Mutating an antibody Fv against a Mycobacteriales alpha/beta hydrolase

The target is an alpha/beta hydrolase from Mycobacteriales.

Target sequence: MYLAEFVAPGPLTDDIADELSWKTAEFTSRIVLIVHGRRVGAQCLSLCWKELKIRRGTAVAVTTDRGFHPPDLEDRRALKEFTELFQTLTARR

Starting antibody Fv: VH: EVQLVESGGGLVQPGGSLKLSCAASGFTLSEYWMHWVRQASGKGLEWVGRITSDVDFIATAYAASMRGRLTISRDDSKNTAFLQMNSLKSDDTAMYYCVINVNGRFAQWGQGTLVTVSS VL: DIVMTQSPLSLSVTPGEPASISCRSSQSHSRRSGRSLLEWYLQKPGQSPQPLIYLASKRSSGVPDRFSGSGSGTDFTLKIIRVEAEDAGTYYCMQRSRGSATFGQGTRLEIK

Predicted complex (target, then binder):
Amino acid sequence: MYLAEFVAPGPLTDDIADELSWKTAEFTSRIVLIVHGRRVGAQCLSLCWKELKIRRGTAVAVTTDRGFHPPDLEDRRALKEFTELFQTLTARR
Amino acid sequence: EVQLVESGGGLVQPGGSLKLSCAASGFTLSEYWMHWVRQASGKGLEWVGRITSDVDFIATAYAASMRGRLTISRDDSKNTAFLQMNSLKSDDTAMYYCVINVNGRFAQWGQGTLVTVSS
Amino acid sequence: DIVMTQSPLSLSVTPGEPASISCRSSQSHSRRSGRSLLEWYLQKPGQSPQPLIYLASKRSSGVPDRFSGSGSGTDFTLKIIRVEAEDAGTYYCMQRSRGSATFGQGTRLEIK
């Protein structure tokens, strides 16, 4: 299991949550967010992002682990690419 | 070995009910979204509905043609998902597949269970 | 209400020859990255469907490189460079939307 922790640069929107949910389709890794003590699969973001109440300054942790038939190297790449996209999209304005 | 096995299909009269089961082995079902897809004899695939995976957020969705007649559920302690079908019609006759969703992809399919709705 | 339309609905191909199957969506679901959530599945006779292509153009694990997918927006194509006997079956495109999915009608590929 790999872990990244960061502070959200800004809030989610419908568009950002949807883009992040679709980013997971590039990998077979299980990508999980931990926010306000809740664990939510990244695939679910498009459905539940409002309930997570993420805004600028919110502590976010992201984990990746072995998904359905993945190599370990995919898990590190999935973590890096997902967290970078999250931070890039939420840093706008 | 990763495997999904459907059961509970059979013959039922119009207006009747059936509960289908999908038992998973070789992996932990609670980590994945579960979909149901059906196929009438000689016809194409039709998405029926799904249930999400997270214990903190469980949500279902159903095809419009099936809304109000279906309930999808899961029992993660038994590594099993279910499809409850009510008010069955003859055009619900089909092979019913359970399918694992891995990040939006239908990665693993069961063998199917046949539901026949006939007088 | 997404409708996925495949063409042709049936084709018969001599072994070693190419095959091409098209899929058209009634609505575009393109992402900012240009990727489309379009997938291809093969159902061999007597079997459950199996994955072939995801994100319009990426091959699923274990899929031979003679299979390729392309397209964007509303128009997508699956190609087989040199058809083999084991490729016989029905091919489905599928587009997912907010946790649901819509399949095309299927294209039956027969080997002469």

All the structures and binding outcomes here come from computation, and none is an experimental measurement.

The first candidate combines heavy E31I, heavy R105D and light S33G (numbered sequentially along each chain), and its predicted binding is reduced. Heavy I31 still rests against target R30 and adds a backbone hydrogen bond to it, but heavy D105 loses the arginine's hydrogen bond to the backbone of target F27. Light G33 gives up a glancing contact with target E19, and the salt bridge from light R32 to target D15 disappears. No single mutation can be blamed, and the starting design remains the baseline.

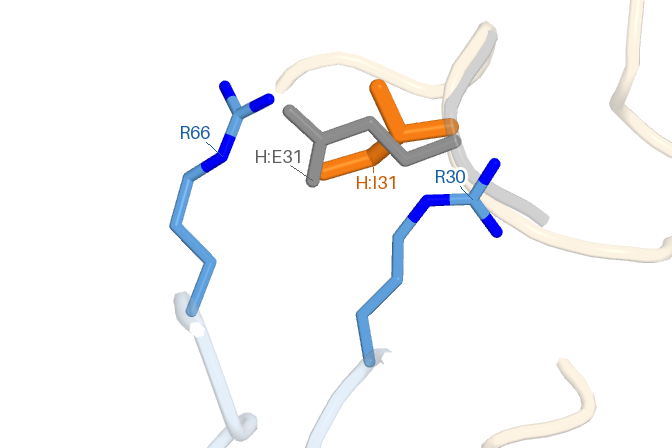
Heavy E31I beside target R30 and R66, with the old side chain in gray, the new one in orange and target residues in blue. Throughout, dashed lines are the polar contacts of just the one model drawn; a bond that most other predictions lack is treated as absent in the text.

Heavy D54Q, heavy D56Y and heavy N101R together are strongly disfavored by the calculation. In the baseline, heavy D54 hydrogen bonds to the backbone of target G41, heavy D56 grazes target R38, and heavy N101 hydrogen bonds to target Q43. Each replacement is larger, so crowding is plausible, but the candidate cannot be placed reliably on the target and its contacts are unknown.

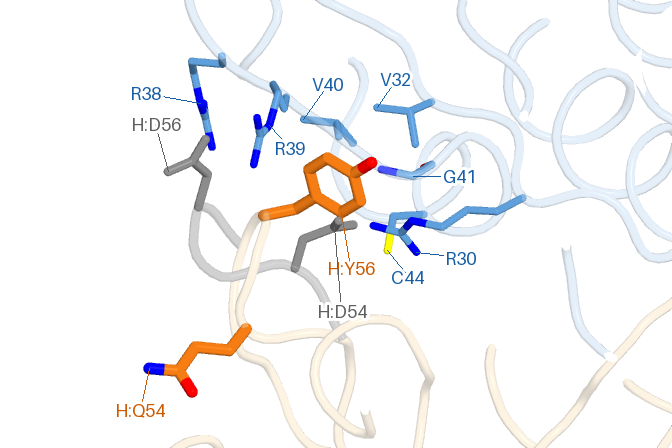
Heavy D56Y and D54Q, overlaid on the baseline pose near target R38, V40, G41 and C44.

On its own, heavy N103F is predicted to destabilize the complex greatly. This CDR-H3 asparagine hydrogen bonds to the backbone of target T24, F27 and S29, where a helix gives way to a loop. Phenylalanine lies against target T28, S29 and R30 instead, and the hydrogen bonds from heavy N101 and R105 vanish too. An amide can both donate and accept hydrogen bonds, which probably suits exposed backbone far better than a nonpolar ring.

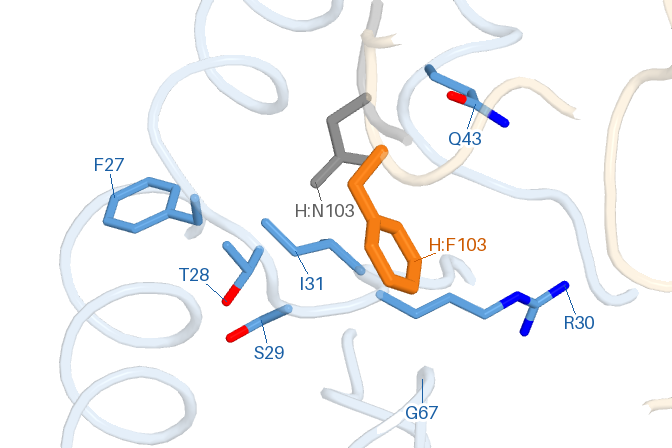
Heavy N103F with target F27 through I31, Q43 and G67.

A candidate carrying heavy D54S, heavy N103E and light S30G underperforms in silico by a wide margin. Heavy E103 trades the asparagine's network for contact with target S29 and R30 and a hydrogen bond to the backbone of target I31. Heavy S54 lets go of the target, while light position 30 has no lasting contact before or after. A charged glutamate cannot donate hydrogen bonds as an amide does, making it a likely contributor, though its effect is not isolated.

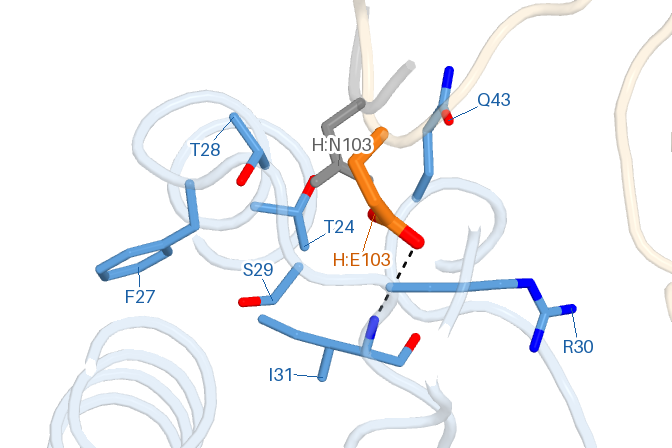
Heavy N103E with target T24, F27 through I31, and Q43.

With light R31L, predicted binding is improved. The CDR-L1 arginine forms salt bridges with target D18 and E19 while leaning on target E19 and W22. Leucine keeps that packing and gives up the charge pairing. Exposed salt bridges often contribute little because water competes for the charges, and a compact hydrophobic side chain may be a better neighbor for the tryptophan. This candidate becomes the baseline.

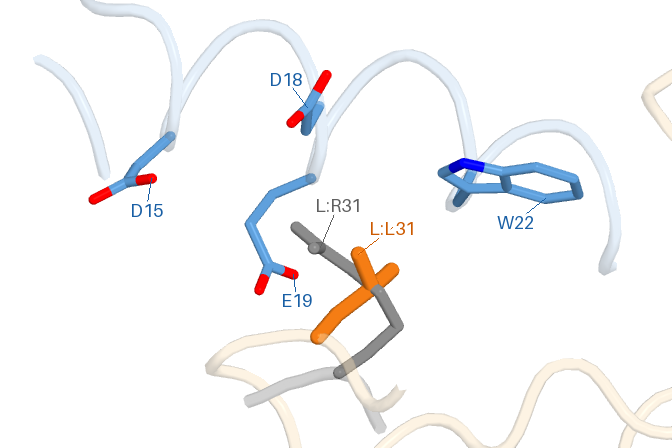
Light R31L beside target D15, D18, E19 and W22.

In the same loop, light R35P is predicted to be deleterious. The baseline arginine pairs with target E19 and E26, despite lying near the positive target K23, whereas proline merely sits against target E26. Light R32 also loses its salt bridge to target D15, and light R32 and S33 lose backbone hydrogen bonds to target E19. Proline restricts the backbone, so it may reshape the loop as well as remove a useful charge.

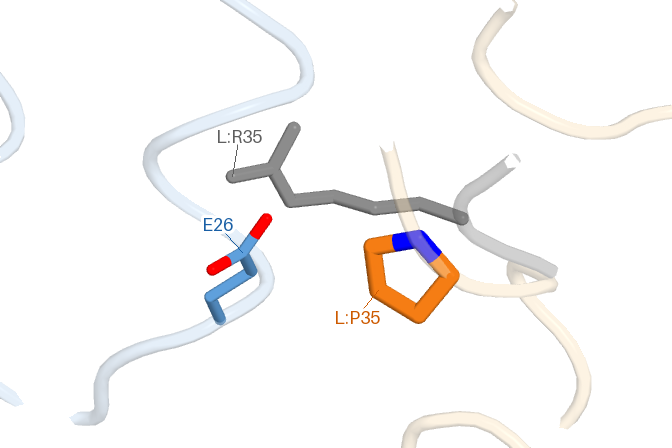
Light R35P and target E26, with the baseline binder overlaid on the candidate's pose.

Combining heavy N103K, light L55K and light R96W leaves predicted binding sharply reduced. The mutations replace the backbone-binding asparagine, a leucine that covers target A25 and E26, and an arginine lying against target W22. No trustworthy arrangement of the complex emerges, so there are no new contacts to explain the result or divide the blame.

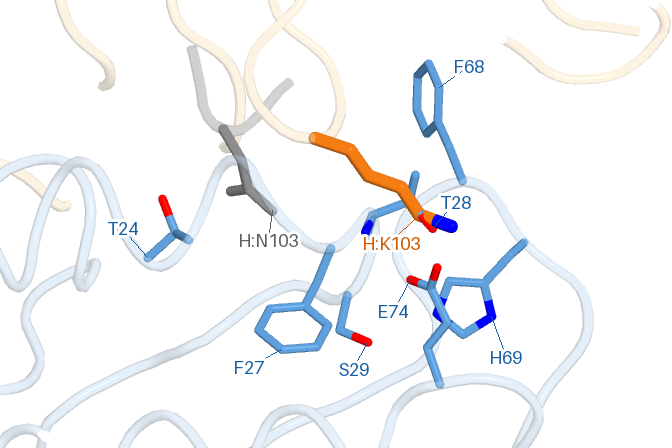
Heavy N103K, overlaid on the baseline pose near target T24, F27, T28, S29 and F68.

Heavy F57Y, in CDR-H2, is predicted to be roughly neutral. The phenylalanine touches target R38, V40, C44, C48 and E51, of which tyrosine retains C48 and E51. Elsewhere, heavy I100 loses contact with target F68. An aromatic ring against this helix may be enough, with the hydroxyl offering no evident advantage. The baseline keeps its phenylalanine.

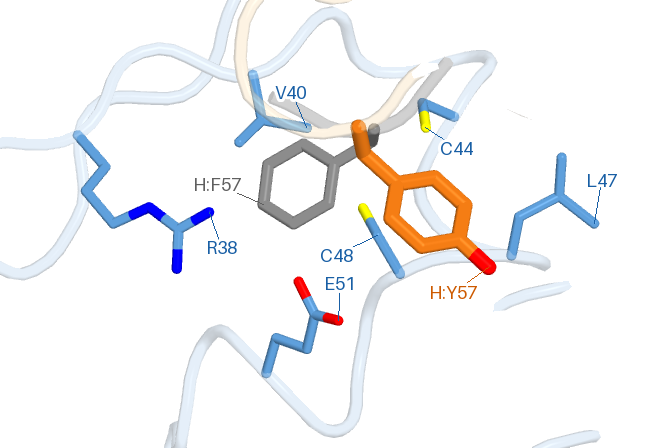
Heavy F57Y among target R38, V40, C44, L47, C48 and E51.

The calculation disfavors light L37F. Leucine at this CDR-L1 position sits against target W22, and phenylalanine keeps that contact while reaching target A25. Heavy F57 also gains contact with target L52, but light R35 loses its salt bridge to target E19 and its packing against target K23. The larger ring may nudge its own loop out of place, costing more than the added contact returns.

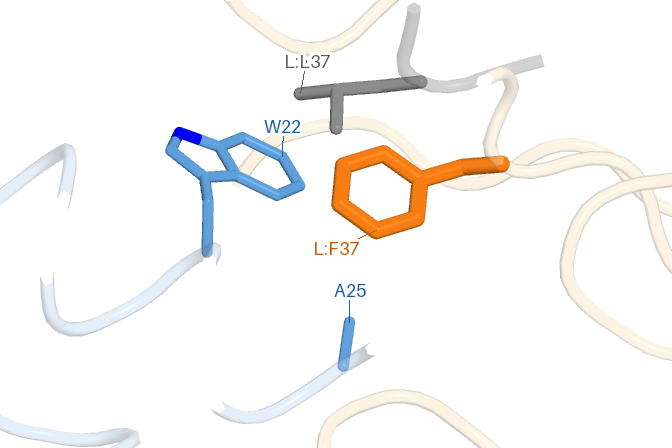
Light L37F beside target W22 and A25.

Light L31D underperforms the baseline in silico. Aspartate still touches target W22 but loses the leucine's contact with target E19, and the hydrogen bonds from light R32 and S33 to that glutamate go as well. Repulsion from the acidic target D18 and E19 is a reasonable inference. Charge cannot be the whole story, however, since leucine is also favored over arginine here, which points to a preference for nonpolar packing.

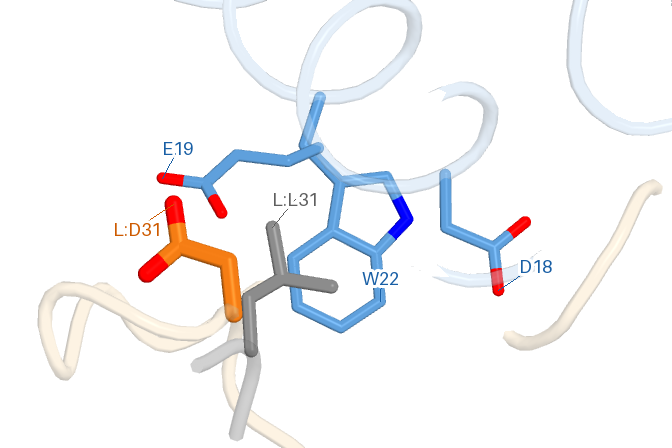
Light L31D beside target D18, E19 and W22.

In CDR-L2, light L55R is predicted to be strongly deleterious. Leucine nestles against target A25 and E26, and arginine exchanges that fit for a salt bridge with the glutamate. Other contacts fall away, including those of light R32 with target D15 and heavy F57 with target E51. A nearby opposite charge apparently does not make up for the lost packing and the wider disturbance.

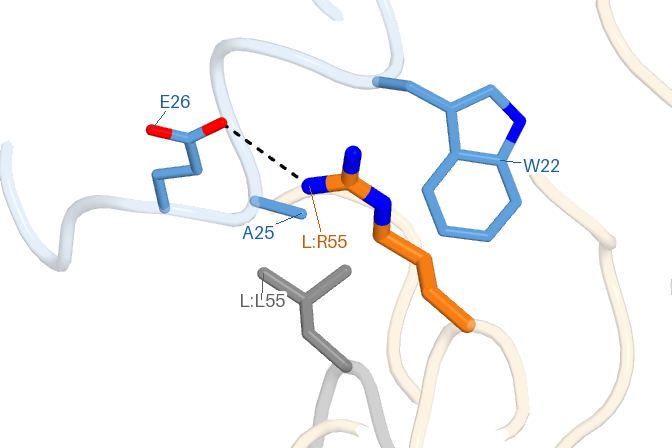
Light L55R with target W22, A25 and E26.

Heavy N103M greatly reduces predicted binding. Methionine settles against target F27 and T28 but makes none of the asparagine's hydrogen bonds to the target backbone. Heavy R105 loses its bond to target F27 as well. A flexible nonpolar side chain thus fares much like the rigid phenylalanine, suggesting that this site depends on precisely placed polar groups.

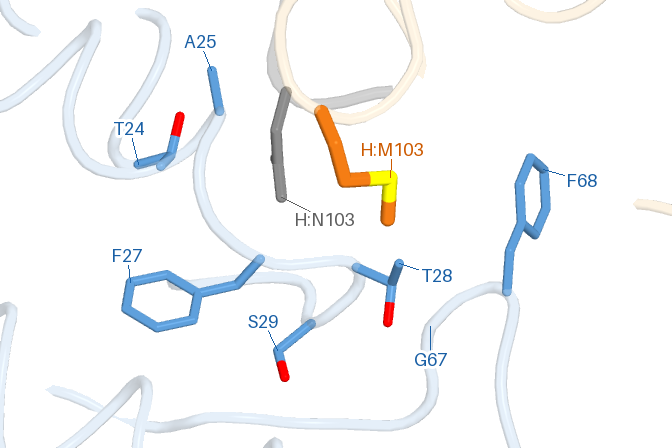
Heavy N103M with target T24, A25, F27, T28, S29, G67 and F68.

For heavy D54S, heavy D56E and light S97G together, predicted binding is essentially unchanged. Heavy S54 drops the aspartate's hydrogen bond to the backbone of target G41 and its contact with target C44. Heavy E56 skims target R39 and V40 instead of R38, and light position 97 stays at the fringe of target W22. The heavy D54 contacts look dispensable, unless the other mutations compensate. None of these is carried forward.

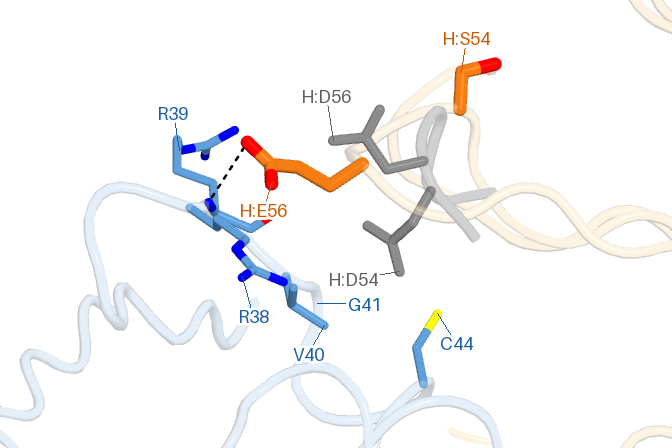
Heavy D56E and D54S near target R38 through G41 and C44.

Light S97D, in CDR-L3, is predicted to stabilize the complex. Serine and aspartate alike only brush target W22, and the contact gained is on the other chain, between heavy F57 and target L52. The contacts do not offer a clear explanation. Light S97D joins light R31L in the baseline.

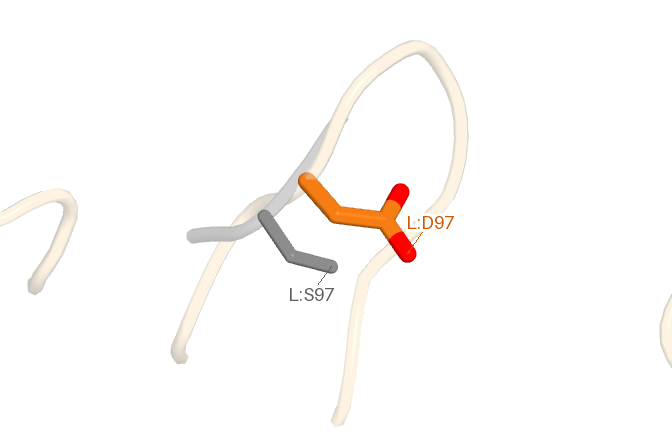
Light S97D, with no target residue near enough to be drawn.

The candidate with heavy G104H, light R35K and light R98K outperforms the baseline in silico. Where heavy G104 hardly reaches target W22 and Q43, histidine presses against both and hydrogen bonds to the backbone and side chain of target S21. Next door, heavy N103 gains a backbone hydrogen bond to target Q43, although that bond also appears in several disfavored candidates.

Light K35 keeps the salt bridge to target E26 and loses the one to target E19, while escaping the like charge of target K23. Light K98 gives up the arginine's salt bridge to target D18 and retains only faint contacts, and light L55 shifts from target A25 to W22. Histidine filling unused space is an appealing explanation, but the mutations are not tested separately. All three enter the baseline.

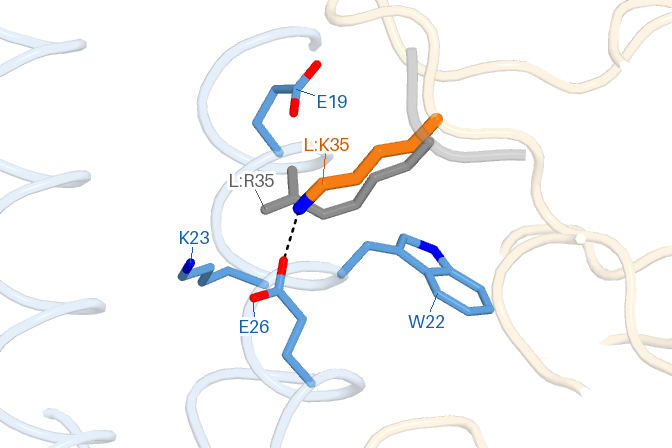
Light R35K with target E19, W22, K23 and E26.

Light R32S leaves predicted binding about the same. Serine loses the arginine's salt bridge to target D15 but still touches that residue, keeps the backbone hydrogen bond to target E19, and adds a side-chain bond to the same glutamate. One polar interaction may simply offset the other, and the baseline retains arginine.

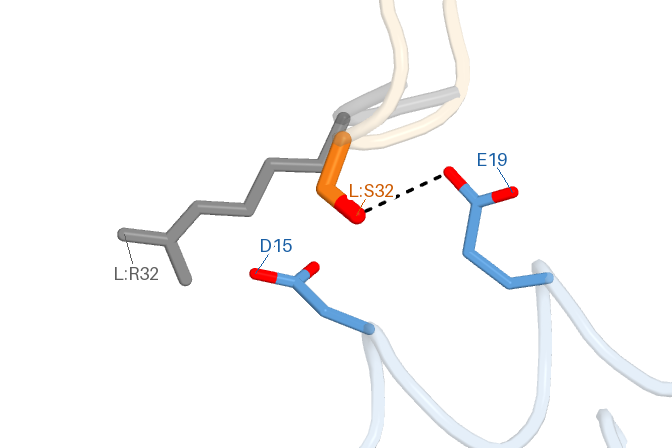
Light R32S beside target D15 and E19.

The best design overall carries heavy G104H with light R31L, R35K, S97D and R98K. Its predicted binding is greatly improved over the starting design, and its interface is modelled with confidence.

Final antibody Fv: VH: EVQLVESGGGLVQPGGSLKLSCAASGFTLSEYWMHWVRQASGKGLEWVGRITSDVDFIATAYAASMRGRLTISRDDSKNTAFLQMNSLKSDDTAMYYCVINVNHRFAQWGQGTLVTVSS VL: DIVMTQSPLSLSVTPGEPASISCRSSQSHSLRSGKSLLEWYLQKPGQSPQPLIYLASKRSSGVPDRFSGSGSGTDFTLKIIRVEAEDAGTYYCMQRDKGSATFGQGTRLEIK

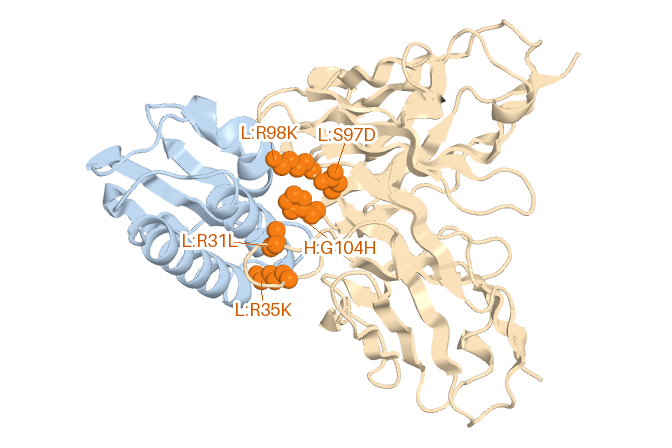
The whole final complex, with the target in pale blue, the binder in pale orange and side chains that differ from the start as orange spheres.

Against this target, the predictions most clearly favor asparagine at heavy 103, bonded to the backbone of target T24, F27 and S29. Around it, the best model has heavy N101 bonding to target Q43, heavy R105 to the target backbone, and heavy H104, which arrives as part of a group, reaching target S21 and W22. Aromatic and aliphatic side chains cover the nearby surface: heavy F27, Y32, I100 and V102 meet target F68, while heavy W33 and F57 lie along the helix from target Q43 to E51. Tyrosine serves about equally well at heavy 57.

On the light chain, the calculation favors leucines at 31, 37 and 55 around target W22, a positive side chain at 35 facing target E26, and, for unclear reasons, aspartate at 97. Light 32 accepts arginine or serine. The predictions argue against replacing heavy N103, placing a charge at light 31 or 55, putting proline at light 35, or enlarging light 37 to phenylalanine. Although the helix around target W22 is rich in acidic residues, close nonpolar packing at light 31 and 55 is predicted to be worth more than the salt bridges an arginine makes there.